# Nanobody design against a YARHG domain-containing protein from Devosia

Target sequence: MLRGFVLTLALLAGTGAAMANCYEGLGCDDSAYFSKPQLRQLSCQSLWEVRNMIYQQNGYCFQSDRARKVFSNAGCWINDQGAVKLNVYERKNVATIAEVEKSRGCN

Starting nanobody, numbered sequentially along the chain: QVQLVESGGGLVQAEGSLRLSCLVSGDTSLIIYMGWYRQAPGKQREFVARILFNGGTTYADSVRGRFTISKDNSKKTLYLQMGSLQPEDTAVYYCRLLAPEDYWGQGTQVTVSS

Here is the predicted structure of the unmutated complex.
Amino acid sequence: MLRGFVLTLALLAGTGAAMANCYEGLGCDDSAYFSKPQLRQLSCQSLWEVRNMIYQQNGYCFQSDRARKVFSNAGCWINDQGAVKLNVYERKNVATIAEVEKSRGCN
Amino acid sequence: QVQLVESGGGLVQAEGSLRLSCLVSGDTSLIIYMGWYRQAPGKQREFVARILFNGGTTYADSVRGRFTISKDNSKKTLYLQMGSLQPEDTAVYYCRLLAPEDYWGQGTQVTVSS
């Protein structure tokens, strides 16, 4: 007599701030590789913000006036962008977004 | 063409509450996020809150714990519930949609009296 296994999903304690950045059509920035064709549909501003949200998610404290007007430094802890630890997806996604920004002539 | 229309602003006493609404009209796809920004007299526009496609939220430090952003996709409406309002929250509040394009509403005035 085999009872069906009930998958008990443990509720991970988390706030909205702990969630990965996930976008319609692109996927989540820490667990999917972003598609160049879909990134090419975004404006330069959207590309810049999506790339920098990867750094915000990983604790970067933004230094420029432009970034501080768009991104919250609440709870940030890393002042050196080069010290921000990114996983394999995040590293690839930063690079792919930057490539699309360059090919689009974004400043 | 996408349009954003804010409503719900007004005059409120300190420690009071308001709820702002932003109605989104037009064809929207590839939404990055929806959010609220504000501009006080003589100051630069500043970030208040945003909500991503997956429901993830981010708040400016000055409003965390007092403001709540939410959305209702069926009504195409973004909300900002503002509680424990202080005179420093006085500003024009702007709805923003970051998608393939960057869209802004006209703004709604919030005035918090001391």

All structures and binding outcomes here came from computation, and none was measured.

## The CDR loops

In the F53V + R96G variant, the predicted bond with the target was much weaker than in the starting design, the first reference. In the binder's CDR2, Phe53 had rested against the target's Tyr23 and Glu24, whereas valine reached only Glu24. In CDR3, glycine gave up Arg96's salt bridge to Glu49 on a target helix, although the binder's Arg50 took over that pairing. The step could not apportion the loss between the two changes.

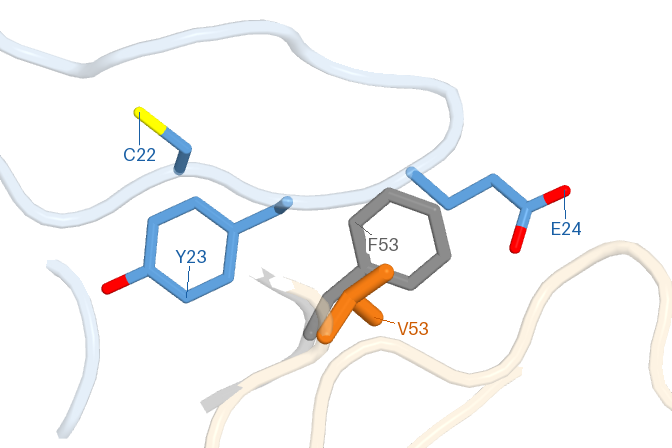
F53V near the target's Cys22, Tyr23 and Glu24, with the old side chain gray, the new one orange and target residues blue. These views use one predicted model apiece and draw its polar contacts as dashes; the text counts only contacts that most of the models share.

With Y33P, the binder was expected to bind far less tightly. Tyr33, in CDR1, had hydrogen-bonded to the target's Glu49 and lain against both that residue and Met53. The proline variant could not be placed on the target with confidence. Proline has neither tyrosine's reach nor its hydroxyl, and it may also have distorted the loop.

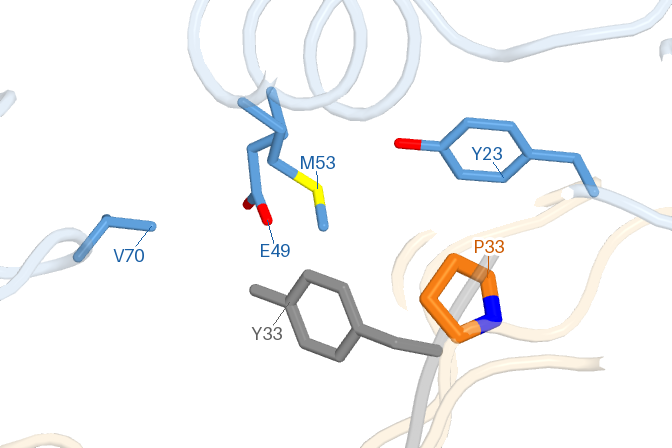
Y33P with the target's Tyr23, Glu49, Met53 and Val70.

When L30F + D102E was engineered into the binder, the target was predicted to find it a tighter partner. In CDR1, Leu30 had touched only the target's Gln41, while the larger phenylalanine also reached Leu26 and Leu42. In CDR3, Asp102 had grazed the target's Gln45, and glutamate made no lasting contact. Nearby backbone hydrogen bonds to the target's Ser43 and Ser46 also rearranged. Neither change could be credited alone, and both were carried into the new reference.

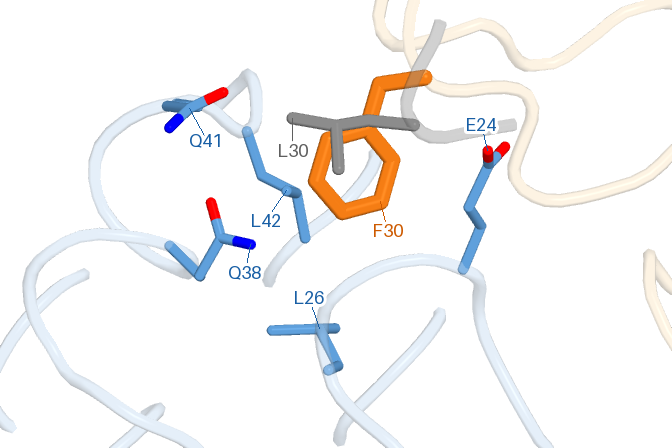
L30F with the target's Leu26, Gln38, Gln41 and Leu42.

In the R96Y variant, the modelled bond was about as strong as in the reference. Tyrosine replaced the salt bridge to the target's Glu49 with a hydrogen bond, and the binder's Glu102 came close to that same negative charge. A positive charge at position 96 therefore seemed dispensable here. Arg96 was retained.

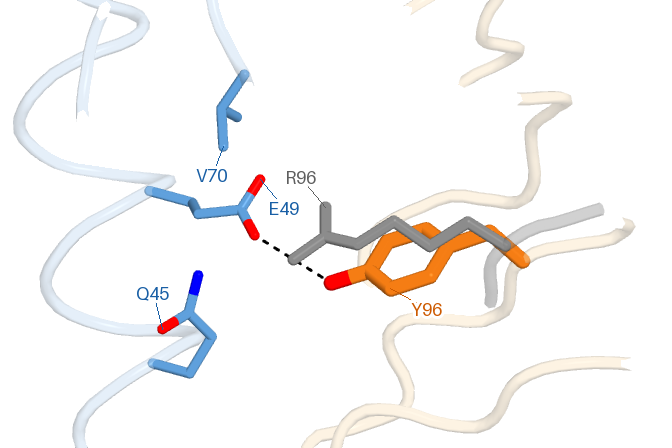
R96Y with the target's Gln45, Glu49 and Val70.

## CDR2 and its neighbours

With Y33S + N54T, the binder was expected to bind less tightly, and the pair was dropped. Serine at position 33 only brushed the target's Glu49, losing tyrosine's hydrogen bond and its contact with Met53. In CDR2, Asn54 had hydrogen-bonded to the backbone of the target's Ala20; threonine bonded to the backbone of Cys22 instead and still lay against it. The missing ring looked the likelier cause, but the changes were not separated.

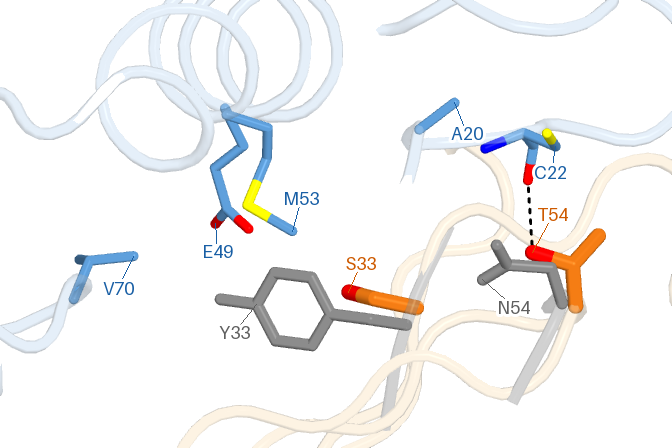
Y33S + N54T with the target's Ala20, Cys22, Glu49, Met53 and Val70.

Introducing T57I left the binder an essentially unchanged partner for the target in the prediction. Neither threonine nor isoleucine at this CDR2 position held a contact with the target, so the added hydrophobic surface apparently had nothing to bury against. The reference stood.

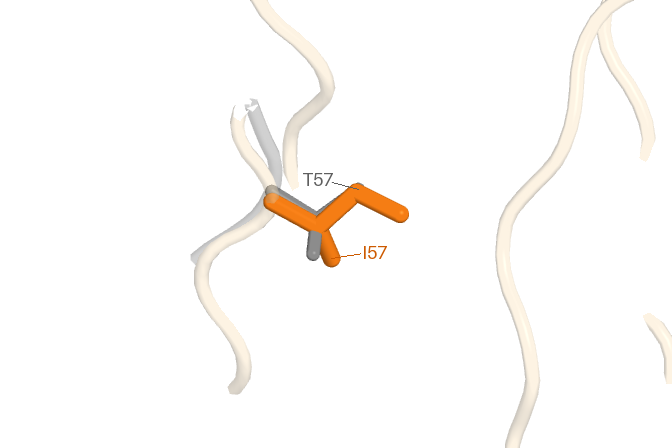
T57I, with no target residue near enough to be drawn.

In the F53G variant, the computed bond was about as strong as in the reference. In that design the binder's Phe53 touched only the target's Glu24. Glycine lost this contact, and the adjacent Leu52 came off the target's Met53. The ring seemed to contribute little in this setting, though removing it brought no gain and it was kept.

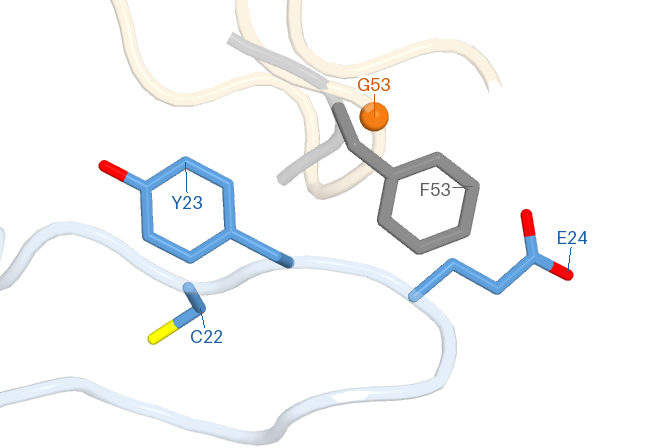
F53G with the target's Cys22, Tyr23 and Glu24.

With F53Y + R96N, the binder was expected to bind far less tightly, so neither change was adopted. Tyr53 touched the target's Tyr23 as well as Glu24, and CDR1 gained backbone hydrogen bonds to Glu24. Asn96, however, made no stable contact in place of the salt bridge to the target's Glu49. The binder's Leu98 also left Glu49, Arg50 lost its hydrogen bond to the target's Gln56, and framework Phe47 left the target's Ser72. These scattered losses suggested a shift in how the binder sat, which could not be assigned to either change.

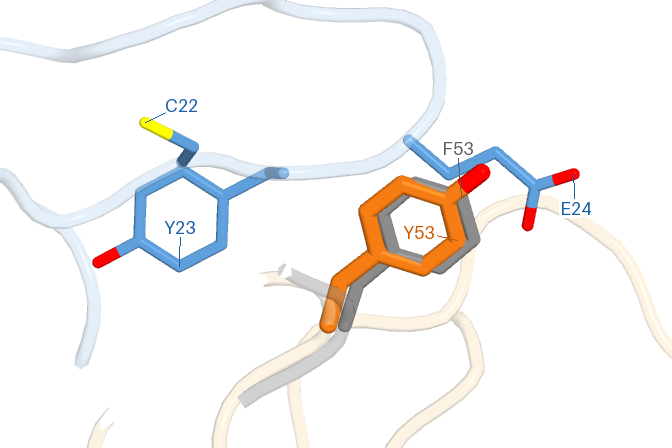
F53Y with the target's Cys22, Tyr23 and Glu24.

## CDR3 and the flanking contacts

Once P100A was built in, the target was predicted to find the binder a tighter partner. Pro100, in CDR3, had leaned on the target's Leu42 and hydrogen-bonded through its backbone to Ser43 and Ser46. Alanine gave up Leu42 but kept those bonds and added a backbone-to-backbone bond with Ser43, while the binder's Ala99 regained a backbone bond to Ser46. Removing the proline ring plausibly let the loop settle against the serines. This design became the reference.

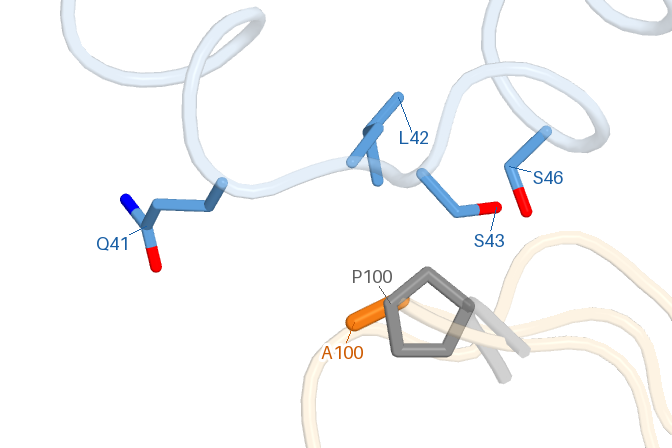
P100A with the target's Gln41, Leu42, Ser43 and Ser46.

In the F30L + N54F variant, the predicted bond was about as strong as in the reference, which stayed in place. Leu30 kept the target's Gln41 and Leu42 but lost phenylalanine's contacts with Leu26 and Gln38. Phe54 traded asparagine's hydrogen bond to the target's Ala20 backbone for packing along Cys22, Tyr23 and Glu24. Both changes might have been neutral, or they might have offset each other.

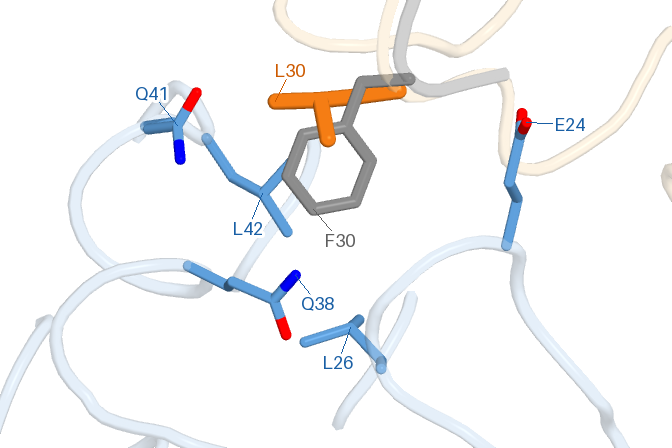
F30L with the target's Glu24, Leu26, Gln38, Gln41 and Leu42.

With Y33D, the binder was expected to bind far less tightly. Aspartate lost tyrosine's hydrogen bond to the target's Glu49 and its contact with Met53, and it put a negative charge beside Glu49. Repulsion probably added to the cost of losing the ring. Tyr33 stayed, as it had after the proline and serine variants.

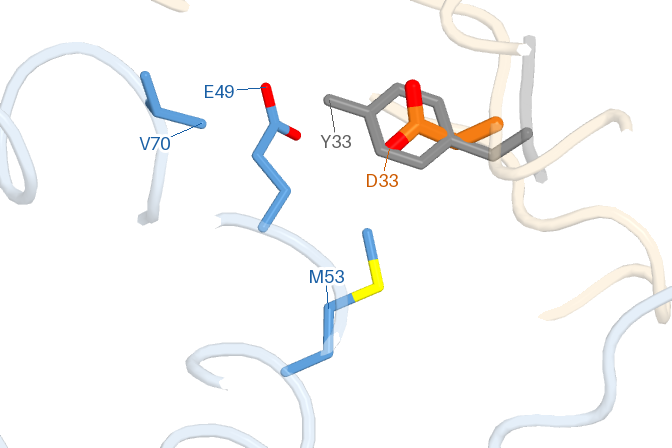
Y33D with the target's Glu49, Met53 and Val70.

When E101N was introduced, the binder remained much the same partner for the target in the model. Both glutamate and asparagine at this CDR3 position only skimmed the target's Ser43 and Ser46, which may explain why removing the charge mattered so little. The change was not carried forward.

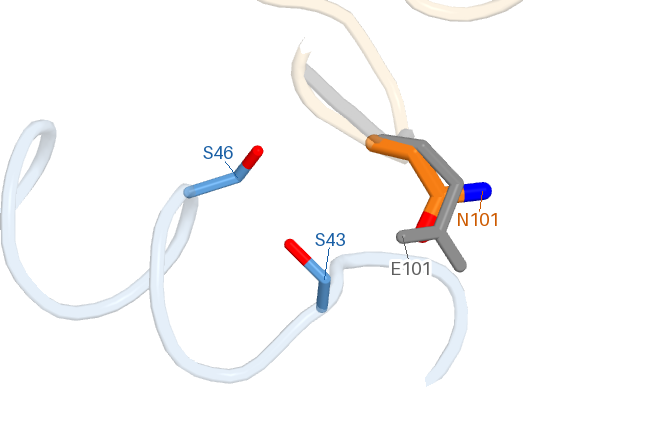
E101N with the target's Ser43 and Ser46.

## CDR1 and the base of CDR3

In the F30L variant, the predicted bond was stronger than in the reference, and the change was adopted. Leucine again gave up the target's Leu26 and Gln38 while keeping Gln41 and Leu42. This time the backbones of the binder's Leu30 and Ile31 hydrogen-bonded to the target's Glu24, and Ile31 also packed against it. The smaller side chain may have let CDR1 lie closer to that target loop. By comparison, N54F appeared to have cancelled this benefit in the earlier pair. The result also cast doubt on phenylalanine as the source of the gain from L30F + D102E.

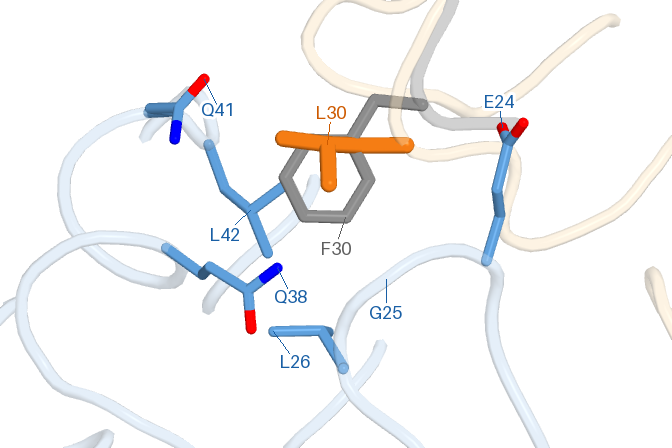
F30L with the target's Glu24, Gly25, Leu26, Gln38, Gln41 and Leu42.

With I32D, the binder was expected to bind far less tightly, and Ile32 was kept. This CDR1 side chain had sat against the target's Tyr23 and Val50, a largely nonpolar patch. Aspartate lost both contacts and lay near the like-charged Glu24, and the binder's Leu30 and Ile31 lost hydrogen bonds to that residue. Lost hydrophobic packing and repulsion probably combined to dislodge the loop.

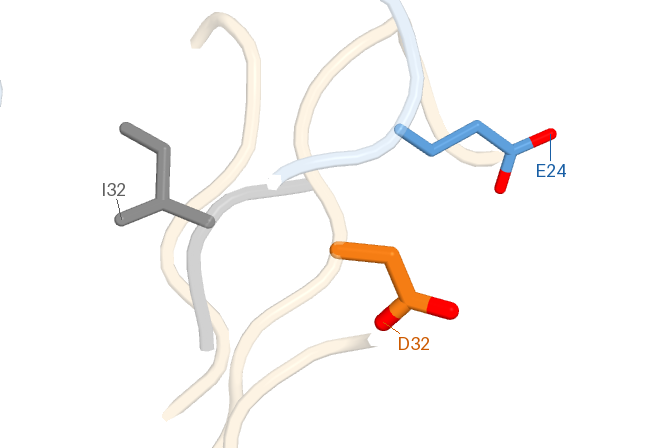
I32D with the target's Glu24, the old binder being laid onto the new pose.

With R96N engineered in, the target was predicted to find the binder an almost unchanged partner, and the reference stood. Asparagine made no lasting contact in place of the salt bridge, and the binder's Glu102 came near the target's Glu49. As with R96Y, the bridge seemed expendable. The large losses in the pairs that changed positions 53 and 96 together may thus have depended on the combination or on the earlier backgrounds; the contacts did not settle which.

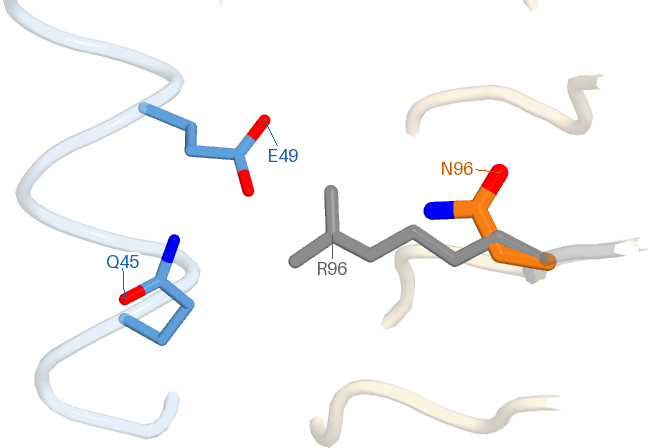
R96N with the target's Gln45 and Glu49.

In the I32L variant, the computed bond was about as strong as in the reference. Leucine covered the target's Tyr23 and Val50 as isoleucine had, while contact with the target's Met53 passed from the binder's Tyr33 to Leu52. The patch seemed to accept either branched hydrophobic shape, and Ile32 remained.

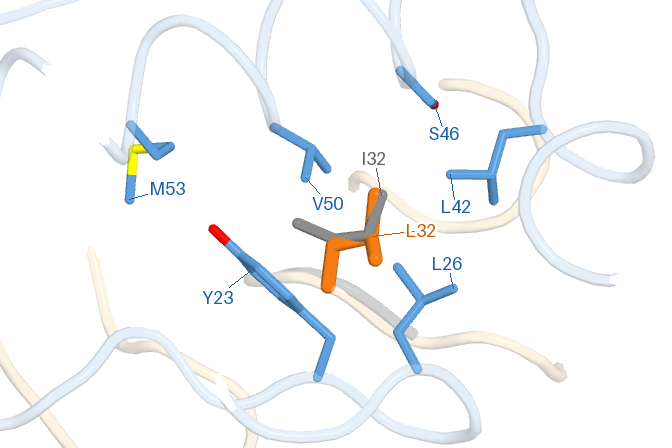
I32L with the target's Tyr23, Leu26, Leu42, Ser46, Val50 and Met53.

## What the target wants from a binder

The best design came from the single F30L step. Because that step restored the original leucine, it differed from the start only by P100A + D102E. Its predicted binding was much stronger than the starting design's, and its interface was modelled with confidence.

Final sequence: QVQLVESGGGLVQAEGSLRLSCLVSGDTSLIIYMGWYRQAPGKQREFVARILFNGGTTYADSVRGRFTISKDNSKKTLYLQMGSLQPEDTAVYYCRLLAAEEYWGQGTQVTVSS

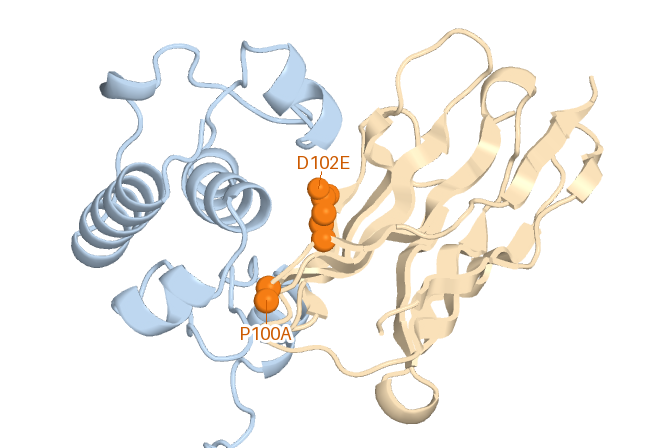
The whole final complex, with the target pale blue, the binder pale orange and the side chains that differ from the start as orange spheres.

The predictions favored a CDR1 with a branched hydrophobic residue at position 32, against the target's Tyr23 and Val50, and tyrosine at 33, hydrogen-bonding to Glu49 and covering Met53. In the later designs they preferred leucine to phenylalanine at 30, with the loop's backbone engaging the target's Glu24. In CDR3 they favored alanine over proline at 100, where the loop's backbone met the target's Ser43 and Ser46. Glu102 ended up against the target's Gln45, but its contribution was never isolated.

Binder positions 53, 57, 96 and 101 tolerated the single changes tried, without a predicted gain. Asn54, bonded to the target's Ala20 backbone, appeared preferable to phenylalanine. The predictions argued against aspartate at 32 or 33, near the target's acidic Glu24 and Glu49, against giving up the Tyr33 ring, and against changing Phe53 and Arg96 together.